# Mutating an antibody Fv against a DUF4325 protein

The target, a DUF4325 domain-containing protein from Gammaproteobacteria: MKTKKLKNIVVTDFHPKPYGRYTTDGPGCELSSGEVFRDKVLAPALRDYDLVHVDLTGYNRYGRSFLDEAFGGLIRESGFNYQELKEKLTYDHESVKSILQVIDERIEAAERDRNS

The starting antibody Fv: VH: EVQLVQSGAEVKKPGESLKISCKGSGYTFLRYFIGWVRQMPGKGLEWMGYILPYFGITRYSEKFKVQVTISADKSISTAYLQWSSLKASDTAMYYCARERFQFSPSSGIDVWGQGTLVTVSS VL: DIVMTQTPLSLSVTPGQPASISCRSSQSLVHLDVNRFLHWYLQKPGQSPQLLIYEISNRASGVPDRFSGSGSGTDFTLKISRVEAEDVGVYYCMQSLENPLTFGQGTKVEIK

Backbone model:
């Protein structure tokens, strides 16, 4: 039986203060945005690993647009559906748990839009 | 059926070590956070911390951070709560609990174990 | 830490009569317009706690419709429209907005 492959992603290793939705939104967004995090880090990990954990600890002020593009964009742009993400993706923040509910809501919204 | 089955009651002396267990079944154990809740005799509920078993990631309430260790053995779908040196004040009921999963533990606790009574006395 | 305060701490109810339990948080449980971070548990005598109401107002599977939850911000209420003997126990609210997860002190419900 094949051993499951695990990936732990620390968002602050990608960028210490992630911001912006698209790589083209302004200066620095080619390094900080939800689009680049999704396309360079998160979506490749979800394709290459059986389980992916995203650790959001280290920054408390994630913007809704960053979270929406990084996570909701997995369904809109990266070809995943809700059931795949439910089976492969987890995320946590050591203190600010409410960020996780925002992520949940953005993924759910993207799935509703895919089905409409 | 989703179940959390805990190890049996313990009677211990101060200074002894102890490791109690919580075995999950009927669901994908590795994908859920497993927490521990203390209930001192005649008192309310106190969240102690949790583990995500597959990644070994733990978070602790500050009150319990240095008093206990939370761990898991993913090969047998079991989480543990452990003391290196028990005190009489550790006498309590200890529940394991599954946090309701929707990608995160923020949805609260949905399944509880039956409890493990730990009695520490001379 | 978010402090959860329940009132009353004890409630003695004639069977068939309504009961109401209040839970207040030391800070708002709304984040980015999301209001889901409050849950209710029942611990019947000699049993472990069980989920009663999740995310303020959703009844857990198998929970009778005489139980309802409501509230927002810092103020939350659990109502039992007609108390039955099986409803005896200690009711706890819990917040899941941030770690550590914290419970109210509990409300003991007894039958007169």
């Amino acid at each position: 039986m094949k051993t499951k492959k695990l990936k732990n992603i620390v968002v602050t290793d990608f960028h210490p203060k992630p911001y912006g939705r698209y790589t083209t939104d302004g200066p620095g967004c080619e390094l900080s945005s939800g689009e680049v995090f999704r396309d360079k880090v998160l979506a490749p990990a979800l394709r290459d690993y059986d389980l992916v954990h995203v650790d959001l600890t280290g920054y408390n002020r994630y913007g809704r647009s960053f979270l929406d593009e990084a996570f909701g964009g997995l369904i809109r742009e990266s070809g995943f559906n809700y059931q795949e993400l439910k089976e492969k993706l987890t995320y946590d923040h050591e203190s600010v748990k409410s960020i996780l509910q925002v992520i949940d809501e953005r993924i759910e919204a993207a799935e509703r839009d895919r089905n409409s | 059926e989703v179940q959390l089955v805990q190890s049996g009651a313990e009677v211990k002396k101060p200074g002894e070590s102890l490791k109690i267990s919580c075995k999950g079944s009927g669901y994908t154990f590795l994908r859920y956070f497993i927490g521990w809740v203390r209930q001192m005799p005649g008192k309310g509920l106190e969240w102690m911390g949790y583990i995500l078993p597959y990644f070994g990631i733990t978070r602790y309430s500050e009150k319990f951070k240095v008093q206990v260790t939370i761990s898991a053995d993913k090969s047998i779908s079991t989480a543990y709560l452990q003391w290196s040196s028990l005190k009489a004040s550790d006498t309590a009921m200890y529940y394991c609990a599954r946090e309701r999963f929707q990608f995160s533990p923020s949805s609260g606790i949905d399944v509880w174990g039956q409890g493990t009574l730990v009695t520490v006395s001379s | 830490d978010i402090v959860m305060t329940q009132t009353p701490l004890s409630l003695s109810v004639t069977p068939g009569q309504p009961a109401s339990i209040s839970c207040r948080s030391s800070q708002s449980l709304v984040h980015l317009d999301v209001n889901r971070f409050l849950h209710w548990y029942l611990q019947k005598p000699g049993q472990s706690p069980q989920l009663l109401i999740y995310e303020i107002s959703n009844r857990a599977s198998g929970v009778p419709d005489r139980f309802s939850g409501s509230g927002s911000g810092t103020d939350f209420t659990l109502k039992i429209s007609r108390v039955e003997a099986e409803d005896v126990g200690v009711y706890y609210c819990m917040q899941s907005l941030e770690n550590p997860l914290t419970f109210g002190q509990g409300t003991k419900v007894e039958i007169k």

Antibody residues are labelled heavy or light and numbered sequentially along each chain, without an antibody numbering scheme. All other residues belong to the target.

At the start, heavy CDR-H2 lay across the target strands bearing L6, L51 and H53, beside an acidic patch of D55, D92 and E94. CDR-H3 reached between the Y82–K86 helical segment and Y91, while the light chain met the loop and helix from E94 to V102. All structures and outcomes described here were computed, not measured.

## The helix–strand pocket and neighbouring sheet

The first design made heavy F103M in CDR-H3, and its predicted binding outlook was positive. Methionine kept the phenylalanine's contacts with target Y82, L85, K86 and Y91, gave up I107, and gained a backbone hydrogen bond to Y91. Nearby loop residues picked up D92 and D104, suggesting that a flexible side chain let the loop settle differently. This became the running best.

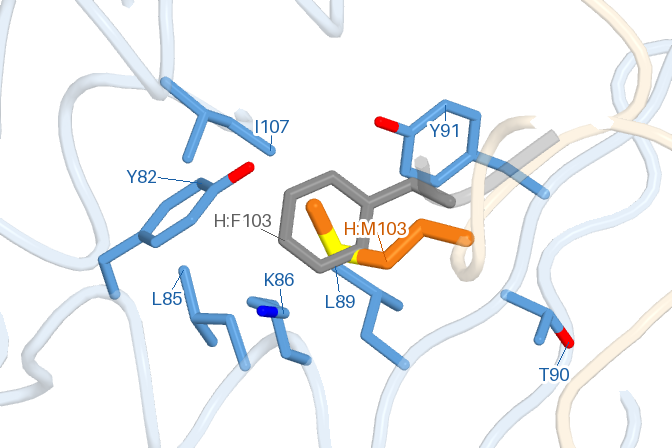
Heavy F103M among target Y82, L85, K86, Y91 and I107, with the old side chain gray, the new one orange and target residues blue. Here and below, any dashes link polar atoms that lie close in one sampled model; the discussion ignores those that don't recur across predictions.

Given heavy Y54A, the running best was predicted to bind better. The CDR-H2 tyrosine had rested against target K4, L6 and L51, whereas alanine only grazed the last two. However, heavy F55 gained K7 and heavy R31 gained a hydrogen bond to the L89 backbone, so removing the ring may have helped other residues approach. The mutation was kept.

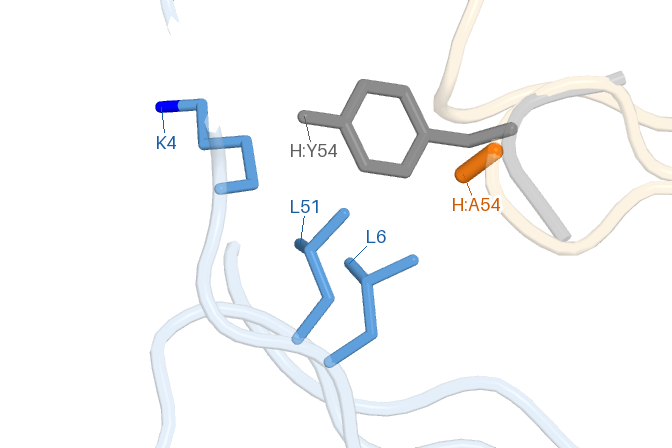
Heavy Y54A beside target K4, L6 and L51.

Heavy F33Y, in CDR-H1, appeared highly detrimental to predicted binding. Tyrosine preserved the contact with target D92 and added a hydrogen bond to the Y91 backbone, while light N99 lost K97. The new bond may not have repaid the cost of accommodating a hydroxyl, and phenylalanine stayed.

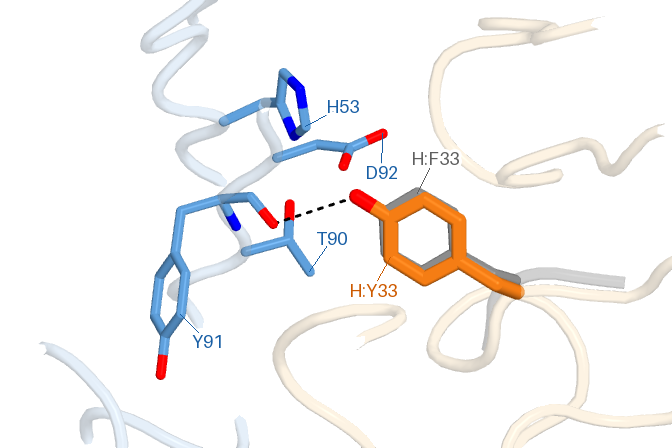
Heavy F33Y near target H53, T90, Y91 and D92.

For heavy F55L with light R36N, the computed outlook was strongly negative. Heavy F55 had covered target L6, K7, N8, L51, V52 and H53, but leucine reached only L6 and H53. In CDR-L1, asparagine still hydrogen-bonded to Q101 but lacked arginine's salt bridge to E108. Either loss could have mattered, and both mutations were dropped.

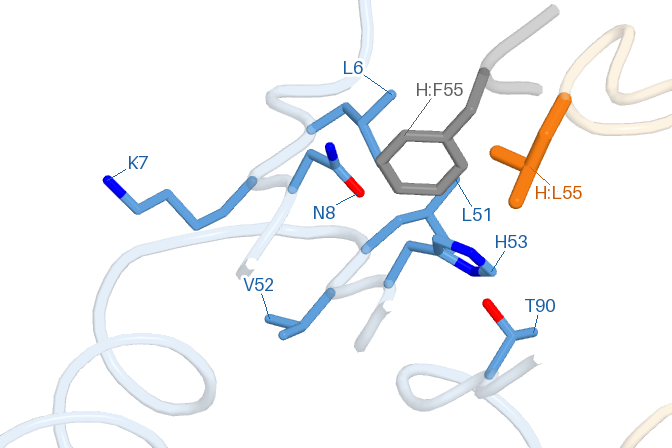
Heavy F55L against target L6, K7, N8, L51, V52 and H53.

## Around target D92 and H53

With heavy P105L, the antibody was expected to bind far worse. Proline had nestled against target D92, K97 and L100, while leucine merely brushed the last two. Proline restricts its backbone and may have held CDR-H3 in a shape that fitted this surface. It was retained.

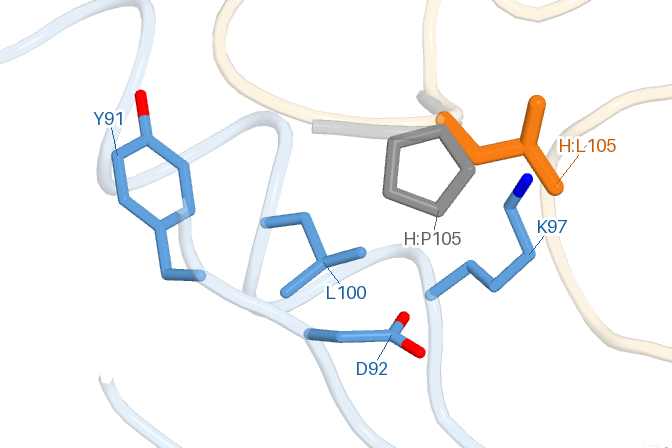
Heavy P105L beside target Y91, D92, K97 and L100.

Heavy L52I looked harmful to modelled binding and was discarded. Leucine had touched target H53 and T90, but isoleucine met D92 instead, and CDR-H3 lost contacts with D92, L100 and Q101. As the two side chains are equal in size, branching nearer the backbone probably altered the fit.

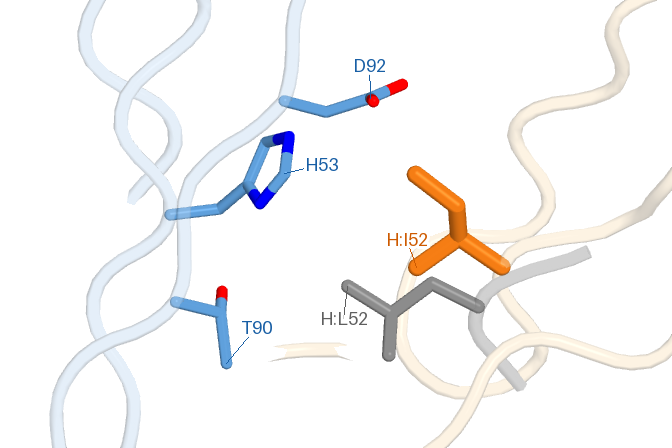
Heavy L52I near target H53, T90 and D92.

The predicted outlook for heavy F33I was strongly negative. Isoleucine scarcely reached target D92, where the ring had rested, and heavy Y50 also lost its packing there. Hydrophobic character alone seemed insufficient at this position, and the running best stood.

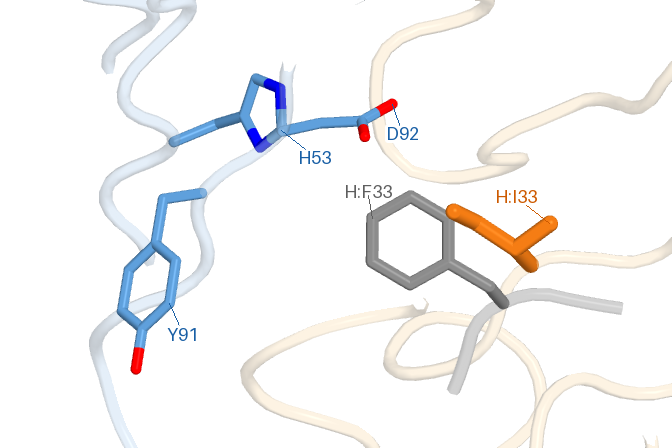
Heavy F33I beside target H53, Y91 and D92.

Given heavy F55R, the antibody was predicted to bind far worse. Of the broad strand surface under phenylalanine, arginine retained only target L6, and heavy L52 lost H53. A flexible, charged side chain was probably a poor cover for this largely nonpolar patch, despite CDR-H3 gaining contacts with K86 and I107. The design was set aside.

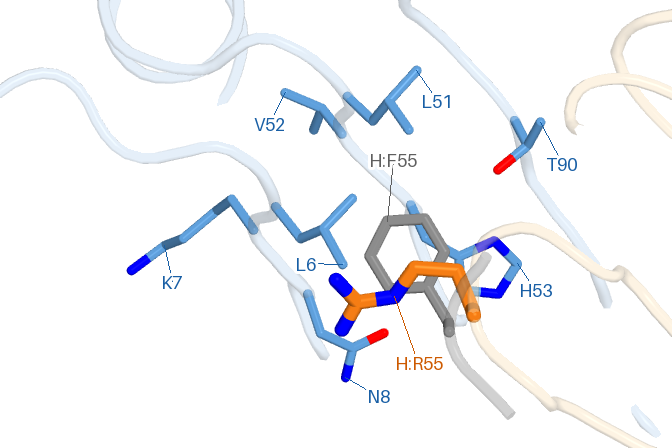
Heavy F55R against target L6, K7, N8, L51, V52 and H53.

Heavy L52H with heavy F101I appeared detrimental to computed binding. Histidine kept target H53 and hydrogen-bonded to T90, while heavy residue 101 moved from D104 to T90. CDR-H3 lost hydrogen bonds to the K86 and Y91 backbones, a plausible cost that could not be assigned to either mutation. Neither was kept.

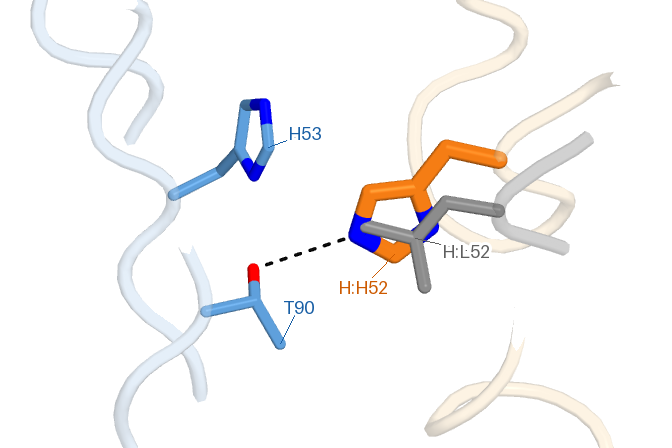
Heavy L52H beside target H53 and T90.

## The E94 loop, its flanking helix and the pocket

Heavy F101N with light E98W had a positive predicted outlook. Asparagine replaced a ring lying against acidic target D104 with a hydrogen bond. In CDR-L3, glutamate had only skimmed S95 and K97, whereas tryptophan lay against S95 and V96. Both changes made chemical sense, though their contributions were not separated, and the pair joined the running best.

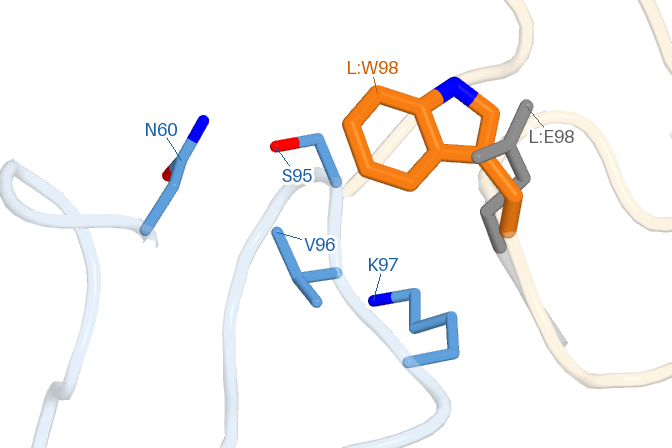
Light E98W near target N60, S95, V96 and K97.

With heavy R59L and light S96T, the antibody was expected to bind about as well as before. Leucine kept target E94 but lost the salt bridges to D55 and D92, while light residue 96 remained marginal to the interface. The contacts did not explain why losing those bridges left so little trace. The pair was not carried forward.

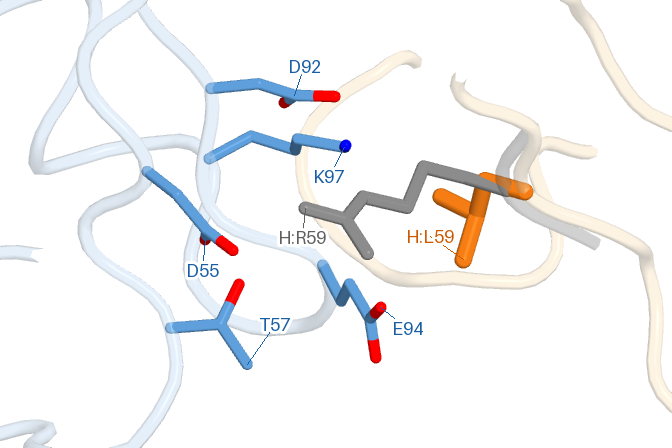
Heavy R59L among target D55, T57, D92, E94 and K97.

Heavy M103F with heavy I109M appeared beneficial to predicted binding. The restored phenylalanine kept methionine's pocket contacts and backbone bond to target Y91, and added L89. Heavy residue 109 made no lasting target contact before or after. Since methionine had earlier been preferred at heavy 103, the gain may have reflected the changed surroundings or an indirect effect of heavy I109M. Both mutations were kept.

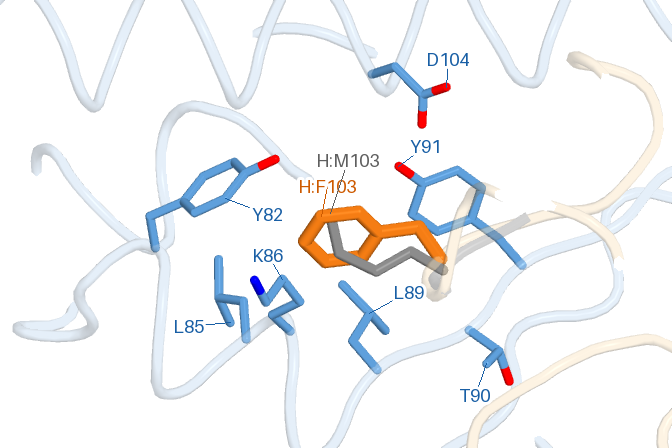
Heavy M103F among target Y82, L85, K86, L89 and Y91.

The computed outlook for heavy F33V with light R36Y was negative. Valine lost the ring's contact with target T90 and found no steady replacement. Tyrosine engaged Q101 but gave up arginine's contact with E105 and its salt bridge to E108. Lost packing, lost charge pairing or both may have been responsible, and the running best was unchanged.

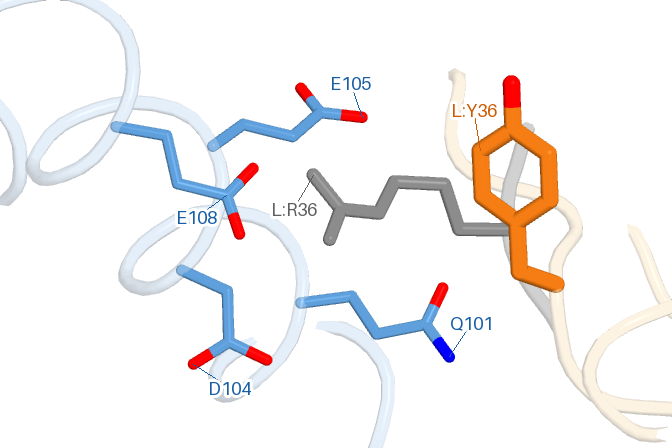
Light R36Y beside target Q101, D104, E105 and E108.

Given heavy L52T and light N99D, the antibody was predicted to bind far worse. Threonine lost target T90 and hardly reached H53. Aspartate lost asparagine's hydrogen bonds to the E94 and S95 backbones, perhaps because acidic E94 repelled it. The heavy R59 salt bridge to D92 also disappeared, and the pair was dropped.

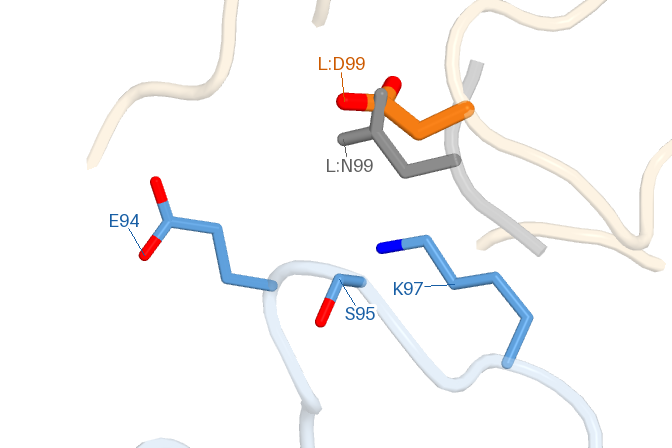
Light N99D near target E94, S95 and K97.

## The whole interface

The best design overall carried heavy Y54A, heavy F101N, heavy I109M and light E98W, with phenylalanine back at heavy 103. Its predicted binding was far better than the start's, and its interface was modelled with confidence.

Its sequence: VH: EVQLVQSGAEVKKPGESLKISCKGSGYTFLRYFIGWVRQMPGKGLEWMGYILPAFGITRYSEKFKVQVTISADKSISTAYLQWSSLKASDTAMYYCARERNQFSPSSGMDVWGQGTLVTVSS VL: DIVMTQTPLSLSVTPGQPASISCRSSQSLVHLDVNRFLHWYLQKPGQSPQLLIYEISNRASGVPDRFSGSGSGTDFTLKISRVEAEDVGVYYCMQSLWNPLTFGQGTKVEIK

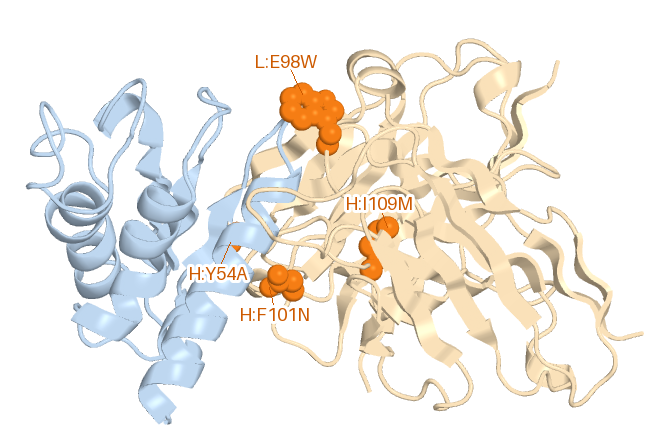
The final complex, with the target pale blue, the antibody pale orange and side chains that differ from the start as orange spheres.

On the target's strands, the predictions favored phenylalanine at heavy 33 and 55, leucine at heavy 52, and a small residue at heavy 54. In CDR-H3 they favored proline at heavy 105 and a large hydrophobic residue at heavy 103, with its backbone bonded to Y91. Evidence from paired mutations, which was less certain, supported a hydrogen-bonding side chain at heavy 101, methionine at heavy 109, tryptophan at light 98, arginine at light 36 and neutral asparagine at light 99.

The predictions disfavored a hydroxyl on the heavy 33 ring, β-branched residues at heavy 33 or 52, arginine at heavy 55, leucine at heavy 105 and, tentatively, an acid facing target E94. On the strands, matching the shape of the surface seemed to matter more than adding a hydrogen bond.